Fitting a nanobody to the copper chaperone PCu(A)C

A surface that mixes greasy and polar side chains poses a chemical problem: a binder has to cover the hydrocarbon without leaving buried polar groups short of partners. This site on PCu(A)C, a copper chaperone from Pseudoxanthomonas composti, was such a surface, with methionines, histidines and charged residues on strands beside a loop rich in proline and serine.

Target sequence: MRGPRSRHGIMMNLREDEAMCVTNLVRLSLLTLVLSACSGAPPSSAGVEVTDAWIRASPSPVLAGYLTLTQHGDRPDRLRAITSPRFGRIEMHQVSHEGGVMRMRALPEGVTLPPGERVRFAPGANHLMLFDAKPAVQAGETVPLTLRFEQAPPRTIQVAVRPAG

Starting nanobody: QVQLQESGGGVVGPGGSLRLACAFSGRTDTPYVMAWFRQTPGEERDFVAAITSTGGLTSYGDFVEGRFTITRDNAKNTVNLQMNFLKPEDTADYYCAAGFDDGDPGTFDYWGQGTQVTVSS

The two are predicted to dock like this:
Amino acid sequence: MRGPRSRHGIMMNLREDEAMCVTNLVRLSLLTLVLSACSGAPPSSAGVEVTDAWIRASPSPVLAGYLTLTQHGDRPDRLRAITSPRFGRIEMHQVSHEGGVMRMRALPEGVTLPPGERVRFAPGANHLMLFDAKPAVQAGETVPLTLRFEQAPPRTIQVAVRPAG
Amino acid sequence: QVQLQESGGGVVGPGGSLRLACAFSGRTDTPYVMAWFRQTPGEERDFVAAITSTGGLTSYGDFVEGRFTITRDNAKNTVNLQMNFLKPEDTADYYCAAGFDDGDPGTFDYWGQGTQVTVSS
Repeated sequence: MRGPRSRHGIMMNLREDEAMCVTNLVRLSLLTLVLSACSGAPPSSAGVEVTDAWIRASPSPVLAGYLTLTQHGDRPDRLRAITSPRFGRIEMHQVSHEGGVMRMRALPEGVTLPPGERVRFAPGANHLMLFDAKPAVQAGETVPLTLRFEQAPPRTIQVAVRPAG
Repeated sequence: QVQLQESGGGVVGPGGSLRLACAFSGRTDTPYVMAWFRQTPGEERDFVAAITSTGGLTSYGDFVEGRFTITRDNAKNTVNLQMNFLKPEDTADYYCAAGFDDGDPGTFDYWGQGTQVTVSS
């Protein structure tokens, strides 16, 4: 049955060749295997959407950065780290307002990405701090940031540097 | 009105040490970030060091090479720069800068007038 025949005209084989009552096994298995393979695939990194990413220029190697993350997958994920060859260290910071005072705290474990929820890093709110720019970044540049997730594969984005102000 | 005043500049030999201080006044809230910059005449301003109000985050310019330490004393409204193992190339005007939390992080809205550091060979 199966020699090197056309695939739409044939229902063959597989290792080997042979043959036999193996042939009915192969044909039934082909149909079931296709269905099983489709249902077994893990969620892809395409489940986390990244939008509105930018960096504010500064005269120092200490900069502010912003982005929005939306987990479109069915399970929560976590953004645990961000790296770039252009910075010595990148930290995620939480902002709170207590008694009229803005307080900032580092988030060394990163941020949780609940399914369907927008997680925003925006001016006056949570943000990235980007330390030790090498070389110094200027407005109009684009720099790579690599986002590292707990579940999804790492993802590199190109991020615009906007003027201060 | 926020004012920043640097002190502690002077003349020192190579390998010597100086401690700069910067005091802020004119607001009751604490600056989110304070920093030191330096400038040699005819050159662009260089980043030296920065520290956040929580005191846990510091950053240094590459030329510092572990020789300088930025610290913050919130009780005295000051930031200090301890400079050790000074080299002739550290000769510059040193400026203090501050950013407050009603702006974006990492910005510097206020600057001092500077203090001169001279390292003579």

Every structure and every verdict on binding here came from computation, with nothing measured at the bench. Numbering runs sequentially along each chain, without an antibody scheme, and all replacements were in the nanobody. The starting design had no reliable pose on the target. Each variant was built from the best design so far and compared with it.

1. Asp101Gln left predicted affinity about the same. The neutral CDR3 side chain lay against target Val95 and Met102, whereas the aspartate had no dependable placement. These contacts brought no clear advantage, and the starting design stayed.

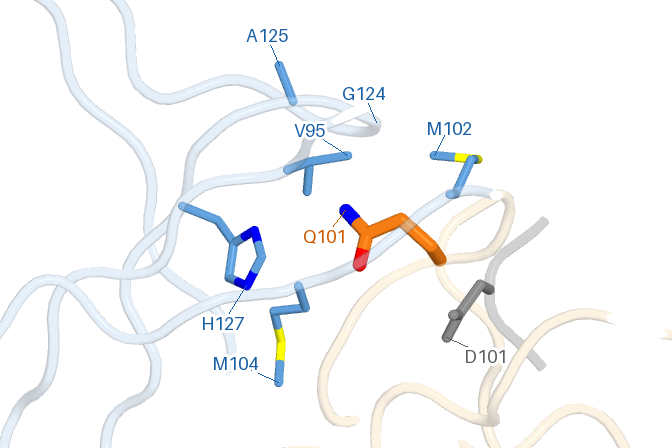
Asp101Gln near target Val95, Met102 and His127, with the old side chain gray, the new one orange and target residues blue. Here and below, any dashes link polar atoms that lie close in one sampled model; the description keeps to bonds found in a majority of the models.

2. Thr52Leu also came out level by the score. It put a larger, nonpolar side chain in CDR2, but the binding mode remained uncertain, leaving no contacts to interpret.

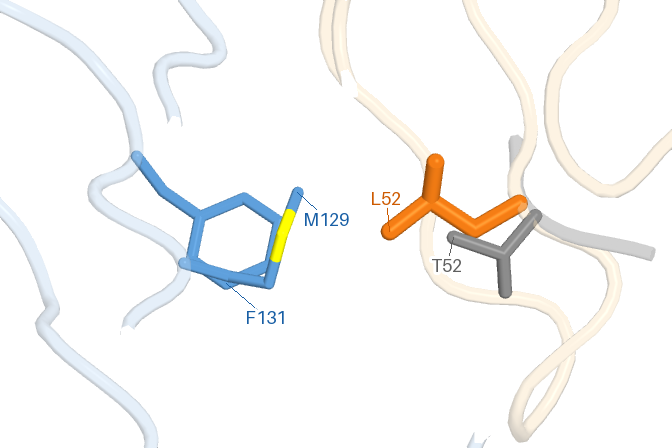
Thr52Leu with target Met129 and Phe131.

3. With Asp101Met/Gly106Ile, predicted affinity was essentially unchanged. Met101 touched target Val95, Met102 and His127. Ile106, also in CDR3, made a backbone hydrogen bond to target Ser58 and rested on Ser58, Leu63 and Ala64. The nonpolar pairings looked reasonable, yet they did not lift the variant above the start.

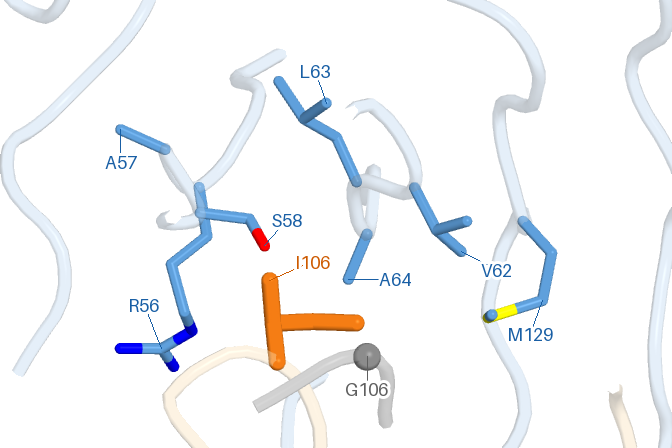
Gly106Ile among target Ser58, Val62, Leu63 and Ala64.

4. Ser59Thr/Pro105Leu was inferior by the score. The pair added a methyl group in CDR2 and removed a backbone-constraining ring from CDR3. Neither parent nor variant had a trustworthy pose, so contacts could not explain the decline.

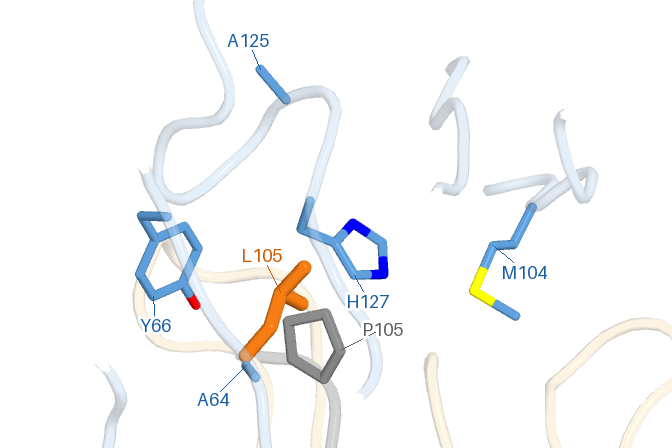
Pro105Leu beside target Ala64, Tyr66, Met104 and His127.

5. Thr54Met increased predicted affinity and became the best design so far. The complex now had a defined pose, although Met54 in CDR2 made no persistent contact with the target. Its effect may have been indirect, perhaps through loop shape, but the contacts did not show how.

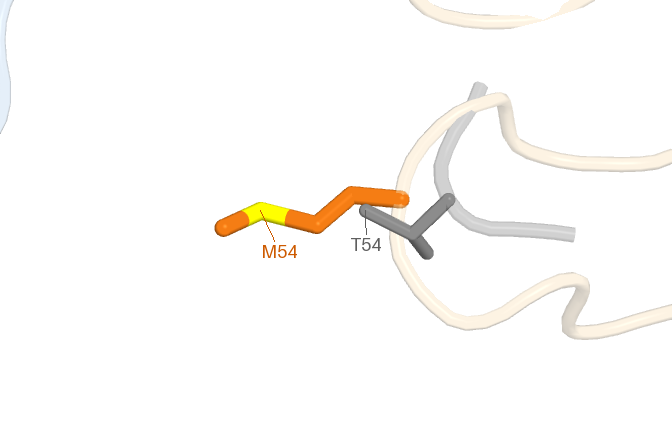
Thr54Met, with the old binder laid onto the new pose and no target residue close enough to draw.

6. Predicted affinity decreased sharply with Asp29Ser/Gly106Leu. Asp29 in CDR1 had formed a salt bridge with target Arg103, and the backbone of Gly106 had bonded to target Ser58. The variant no longer settled into a pose. Losing the charge pair or crowding the loop could each have been responsible.

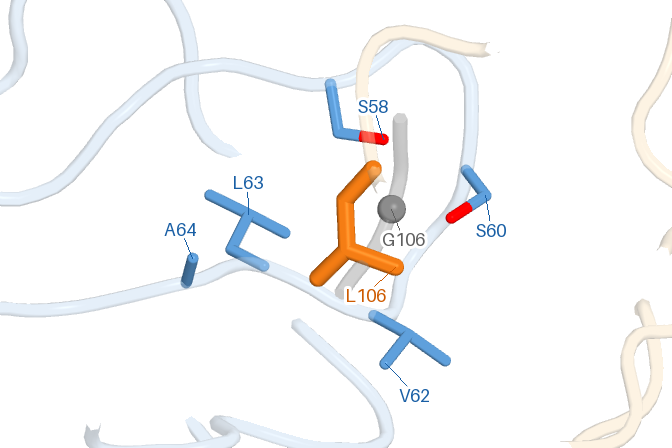
Gly106Leu near target Ser58, Val62, Leu63 and Ala64.

7. Tyr32Gln was far inferior by the score. The CDR1 tyrosine had leaned on target Met129, a favorable pairing of aromatic ring and thioether. With glutamine there, the pose became unreliable, suggesting that this arrangement had depended on the ring.

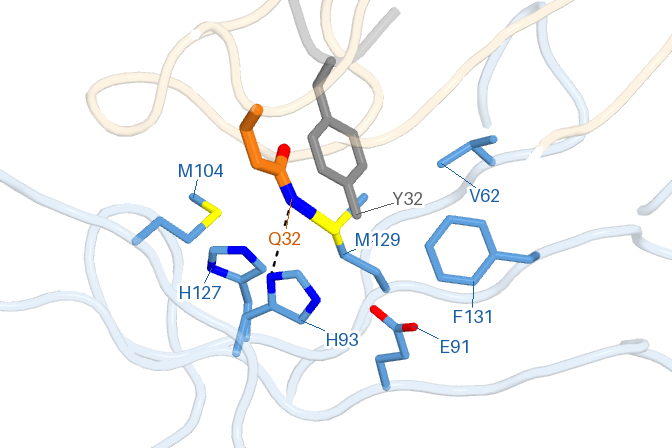
Tyr32Gln with target His93, His127, Met129 and Phe131.

8. Tyr32Gln/Asp101Ala was superior by the score, and both replacements were carried forward. The pose shifted. Gln32 hydrogen-bonded to target His93 and His127 and lay against Met104 and Met129. Position 101 traded its salt bridge with target Arg103 for nonpolar contact with Val95, Met102 and Met104. Nanobody Phe47 moved from target Pro59 to Ser60 and Pro61, while Thr52 left target Pro61 and Val62 for Phe131. Only Ala101 separated this variant from the previous one, so it made the difference when Gln32 was present. Releasing the salt bridge plausibly let the glutamine reach the histidines.

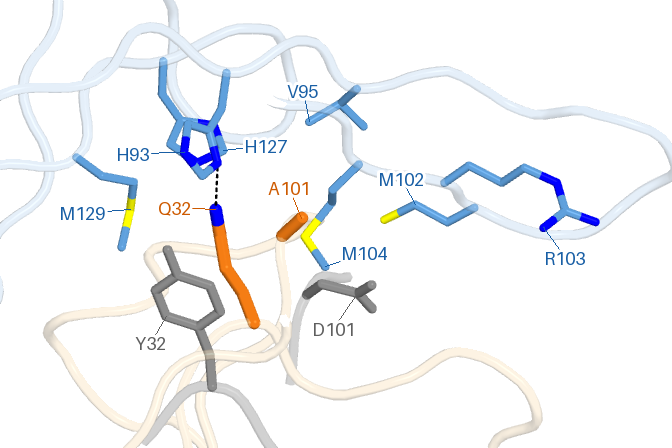
Tyr32Gln/Asp101Ala with target His93, Val95, Met102, Arg103, Met104 and His127.

9. Leu57Asn/Ser59Thr made no real difference to predicted affinity and was not kept. In CDR2, Leu57 had covered target Arg89 and Phe131, whereas Asn57 hydrogen-bonded to target Glu91. Ser59 had only grazed target Pro61 and Asp132, and Thr59 bonded to the latter. The polar gains may simply have offset the lost packing.

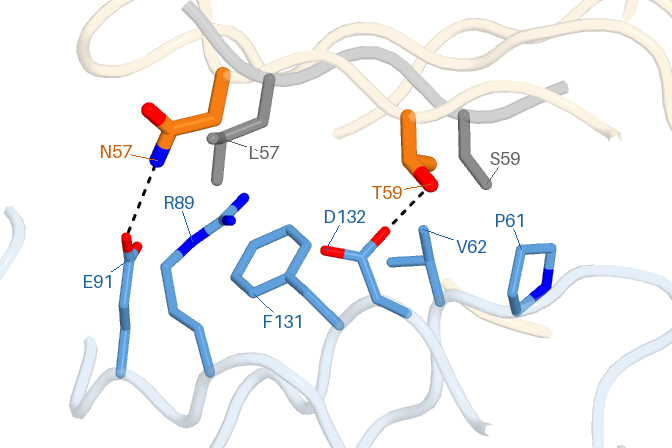
Leu57Asn/Ser59Thr with target Arg89, Glu91, Phe131 and Asp132.

10. Asp29Ser was about even by the score. In the shifted pose, Asp29 rested on target Met102 and no longer paired with Arg103, and the serine merely brushed that methionine. The charge now seemed dispensable, but removing it earned nothing, so Asp29 stayed.

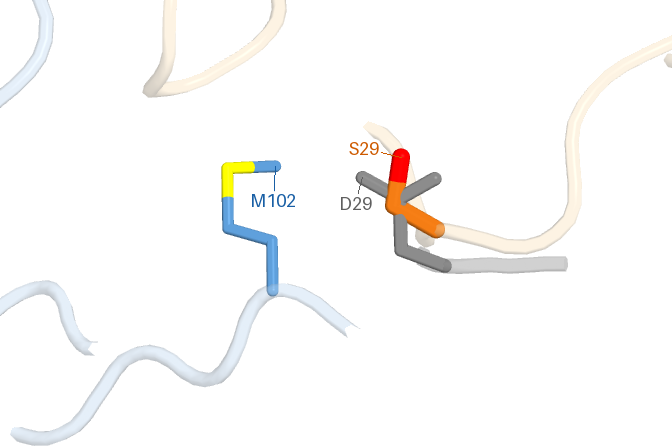
Asp29Ser beside target Met102.

11. Gly106Leu/Thr107Asp brought a large decrease in predicted affinity. Gly106 had held its backbone bond to target Ser58, and its neighbor Thr107 had contacted target Arg56 and Ala164. No credible pose survived the added bulk and charge, and their separate effects could not be read from this variant.

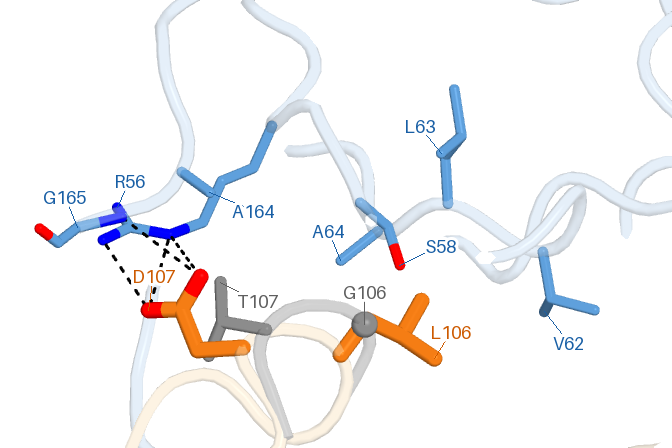
Gly106Leu/Thr107Asp with target Arg56, Ser58, Leu63 and Ala164.

12. Leu57Ser/Gly106Leu increased predicted affinity, making it the best design so far. Ser57 gave up target Arg89, kept Phe131 and hydrogen-bonded to Glu91, while the backbone of nanobody Thr58 gained a bond to Arg89. Leu106 retained the bond to target Ser58 and added packing on Val62, Leu63, Ala64 and Met129. Elsewhere, nanobody Gln32, Thr52 and Asp102 lost contact with target Met129, Phe131 and Met102, respectively. Neither replacement could take sole credit, but leucine at 106 was evidently tolerable in this company.

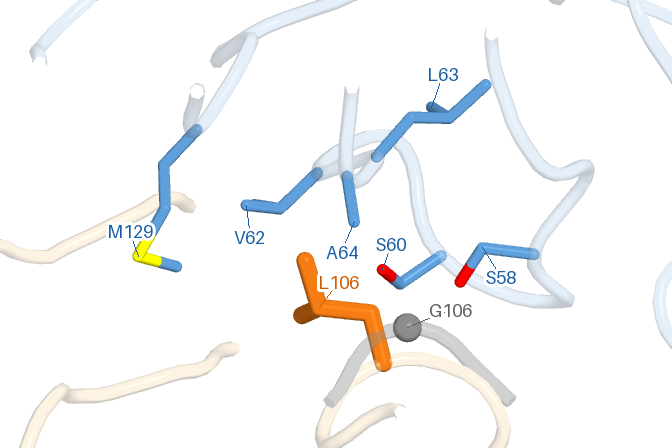
Gly106Leu against target Ser58, Val62, Leu63, Ala64 and Met129.

13. Asp102Asn/Leu106Trp was much inferior by the score. Asp102 in CDR3 had made only glancing contact with target Met102, and asparagine made none that lasted. Trp106 kept the bond to target Ser58 and touched Val62 and Met129, but lost Leu63 and Ala64. Nanobody Ser59 picked up target Phe131. The indole may have been too large to seat well, although the lost charge could also have mattered.

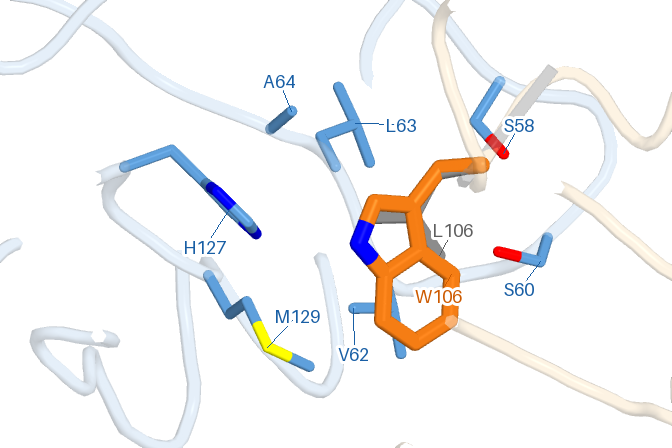
Leu106Trp with target Ser58, Val62, Leu63, Ala64 and Met129.

14. Predicted affinity increased with Leu106Ala, which was carried forward. Alanine preserved the backbone bond to target Ser58 and the contact with Leu63, while giving up Val62, Ala64 and Met129. Nanobody Gln32 gained a hydrogen bond to target His93, Phe37 reached target Ser60, and Thr52 returned to target Phe131, though Ala101 lost target Met102. The smaller side chain probably let the surrounding interface fit better, outweighing its own lost packing.

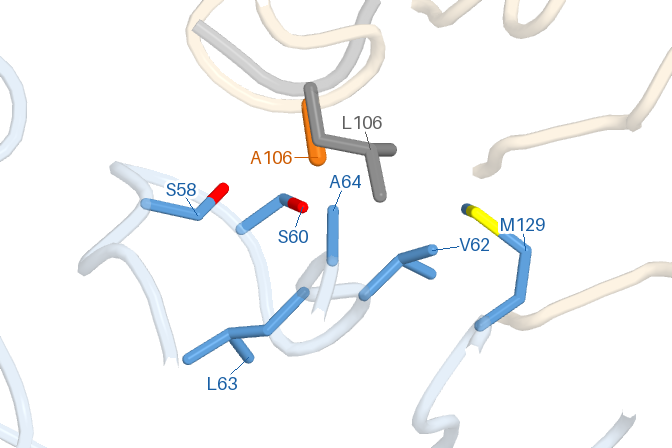
Leu106Ala with target Ser58, Val62, Leu63 and Ala64.

15. Asp29Ser/Pro105Leu held roughly steady by the score and was set aside. Asp29 had skimmed target Val101 and Met102, whereas Ser29 lay on Met102 and bonded to its backbone. Leu105 kept the proline's contacts with target His127 and Met129 but exchanged Ala64 for Met104. Nanobody Gln32 and Ser53 gained bonds to the target backbone at Met102 and Met104. In return, Gln32 lost its bond to target His93, Asp104 its bond to target Tyr66, and Ala101 its contact with target Met104. The trades apparently canceled.

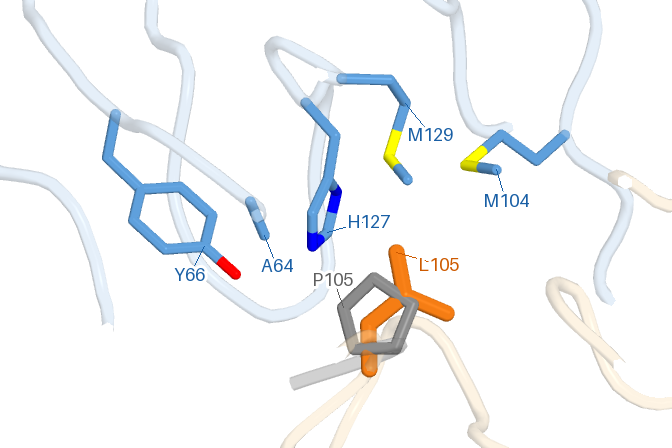
Pro105Leu with target Ala64, Tyr66, Met104, His127 and Met129.

16. Thr107Asp decreased predicted affinity. Threonine had touched target Arg56 and Ala164. Aspartate kept Ala164 and bonded to the backbone of target Gly165, but lost Arg56, and nanobody Thr52 slipped off target His93. A nearby arginine did not guarantee a salt bridge. This result suggested that Asp107 had also contributed to the decline in variant 11.

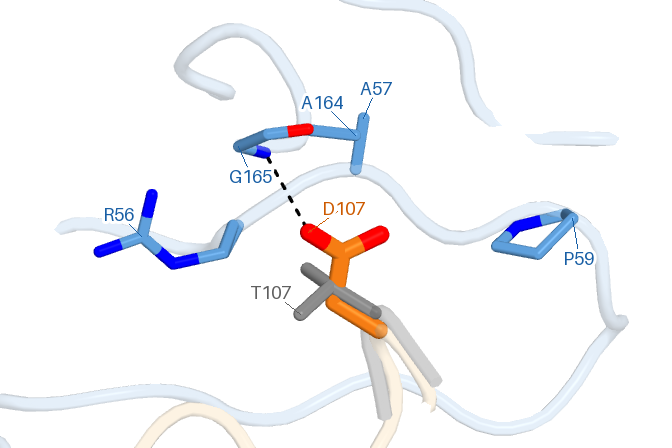
Thr107Asp near target Arg56, Ala164 and Gly165.

17. Val33Phe/Phe108Arg was far inferior by the score. Val33 in CDR1 had scarcely reached target Met129, while Phe108 in CDR3 had lain over target Pro59 and Ser60. The variant had no dependable pose. Aromatic rings pack well on proline, so losing Phe108 was a plausible cause, but so was crowding from Phe33.

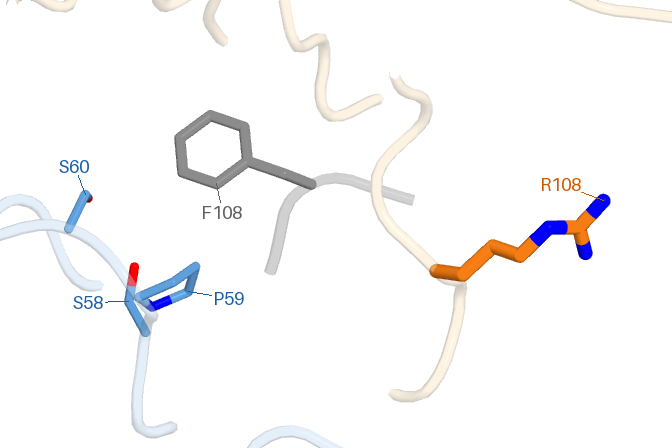
Phe108Arg by target Ser58, Pro59 and Ser60, with the variant laid onto the earlier design's pose.

The overall best was variant 14, carrying Tyr32Gln/Thr54Met/Leu57Ser/Asp101Ala/Gly106Ala. It was far superior to the start by the score, and its interface was predicted with confidence.

Final nanobody: QVQLQESGGGVVGPGGSLRLACAFSGRTDTPQVMAWFRQTPGEERDFVAAITSMGGSTSYGDFVEGRFTITRDNAKNTVNLQMNFLKPEDTADYYCAAGFADGDPATFDYWGQGTQVTVSS

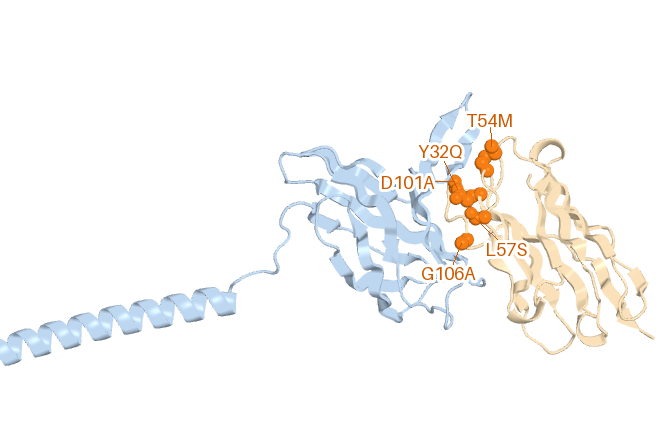
The final complex, with the target pale blue, the binder pale orange and side chains that differ from the start as orange spheres.

The predictions favored a compact CDR3 against this target. Ala101 touched target Met104 and bonded backbone to backbone with Gly124, Pro105 covered target Ala64, His127 and Met129, and Ala106 met target Leu63 while its backbone held Ser58. Asp104 supplied a well-placed charge, pairing with target Arg56 and bonding to Tyr66, and neutral Thr107 rested on target Arg56 and Ala164.

Around this core, the models favored polar partners for polar groups. Gln32, accompanied by Ala101, engaged target His93 and His127. In CDR2, Ser57 bonded to target Glu91, the Thr58 backbone to Arg89 and Ser59 to Asp132, while Thr52 lay on His93 and Phe131. Aromatic Phe37 and Phe47 from the framework joined Phe108 over the target loop from Pro59 to Pro61. Met54 helped for reasons the contacts left open.

The predictions argued against aspartate at 107, against Gln32 while Asp101 remained, and for alanine over leucine at 106. Tryptophan at 106, phenylalanine at 33 and arginine at 108 deserved caution too, although each appeared only alongside another replacement.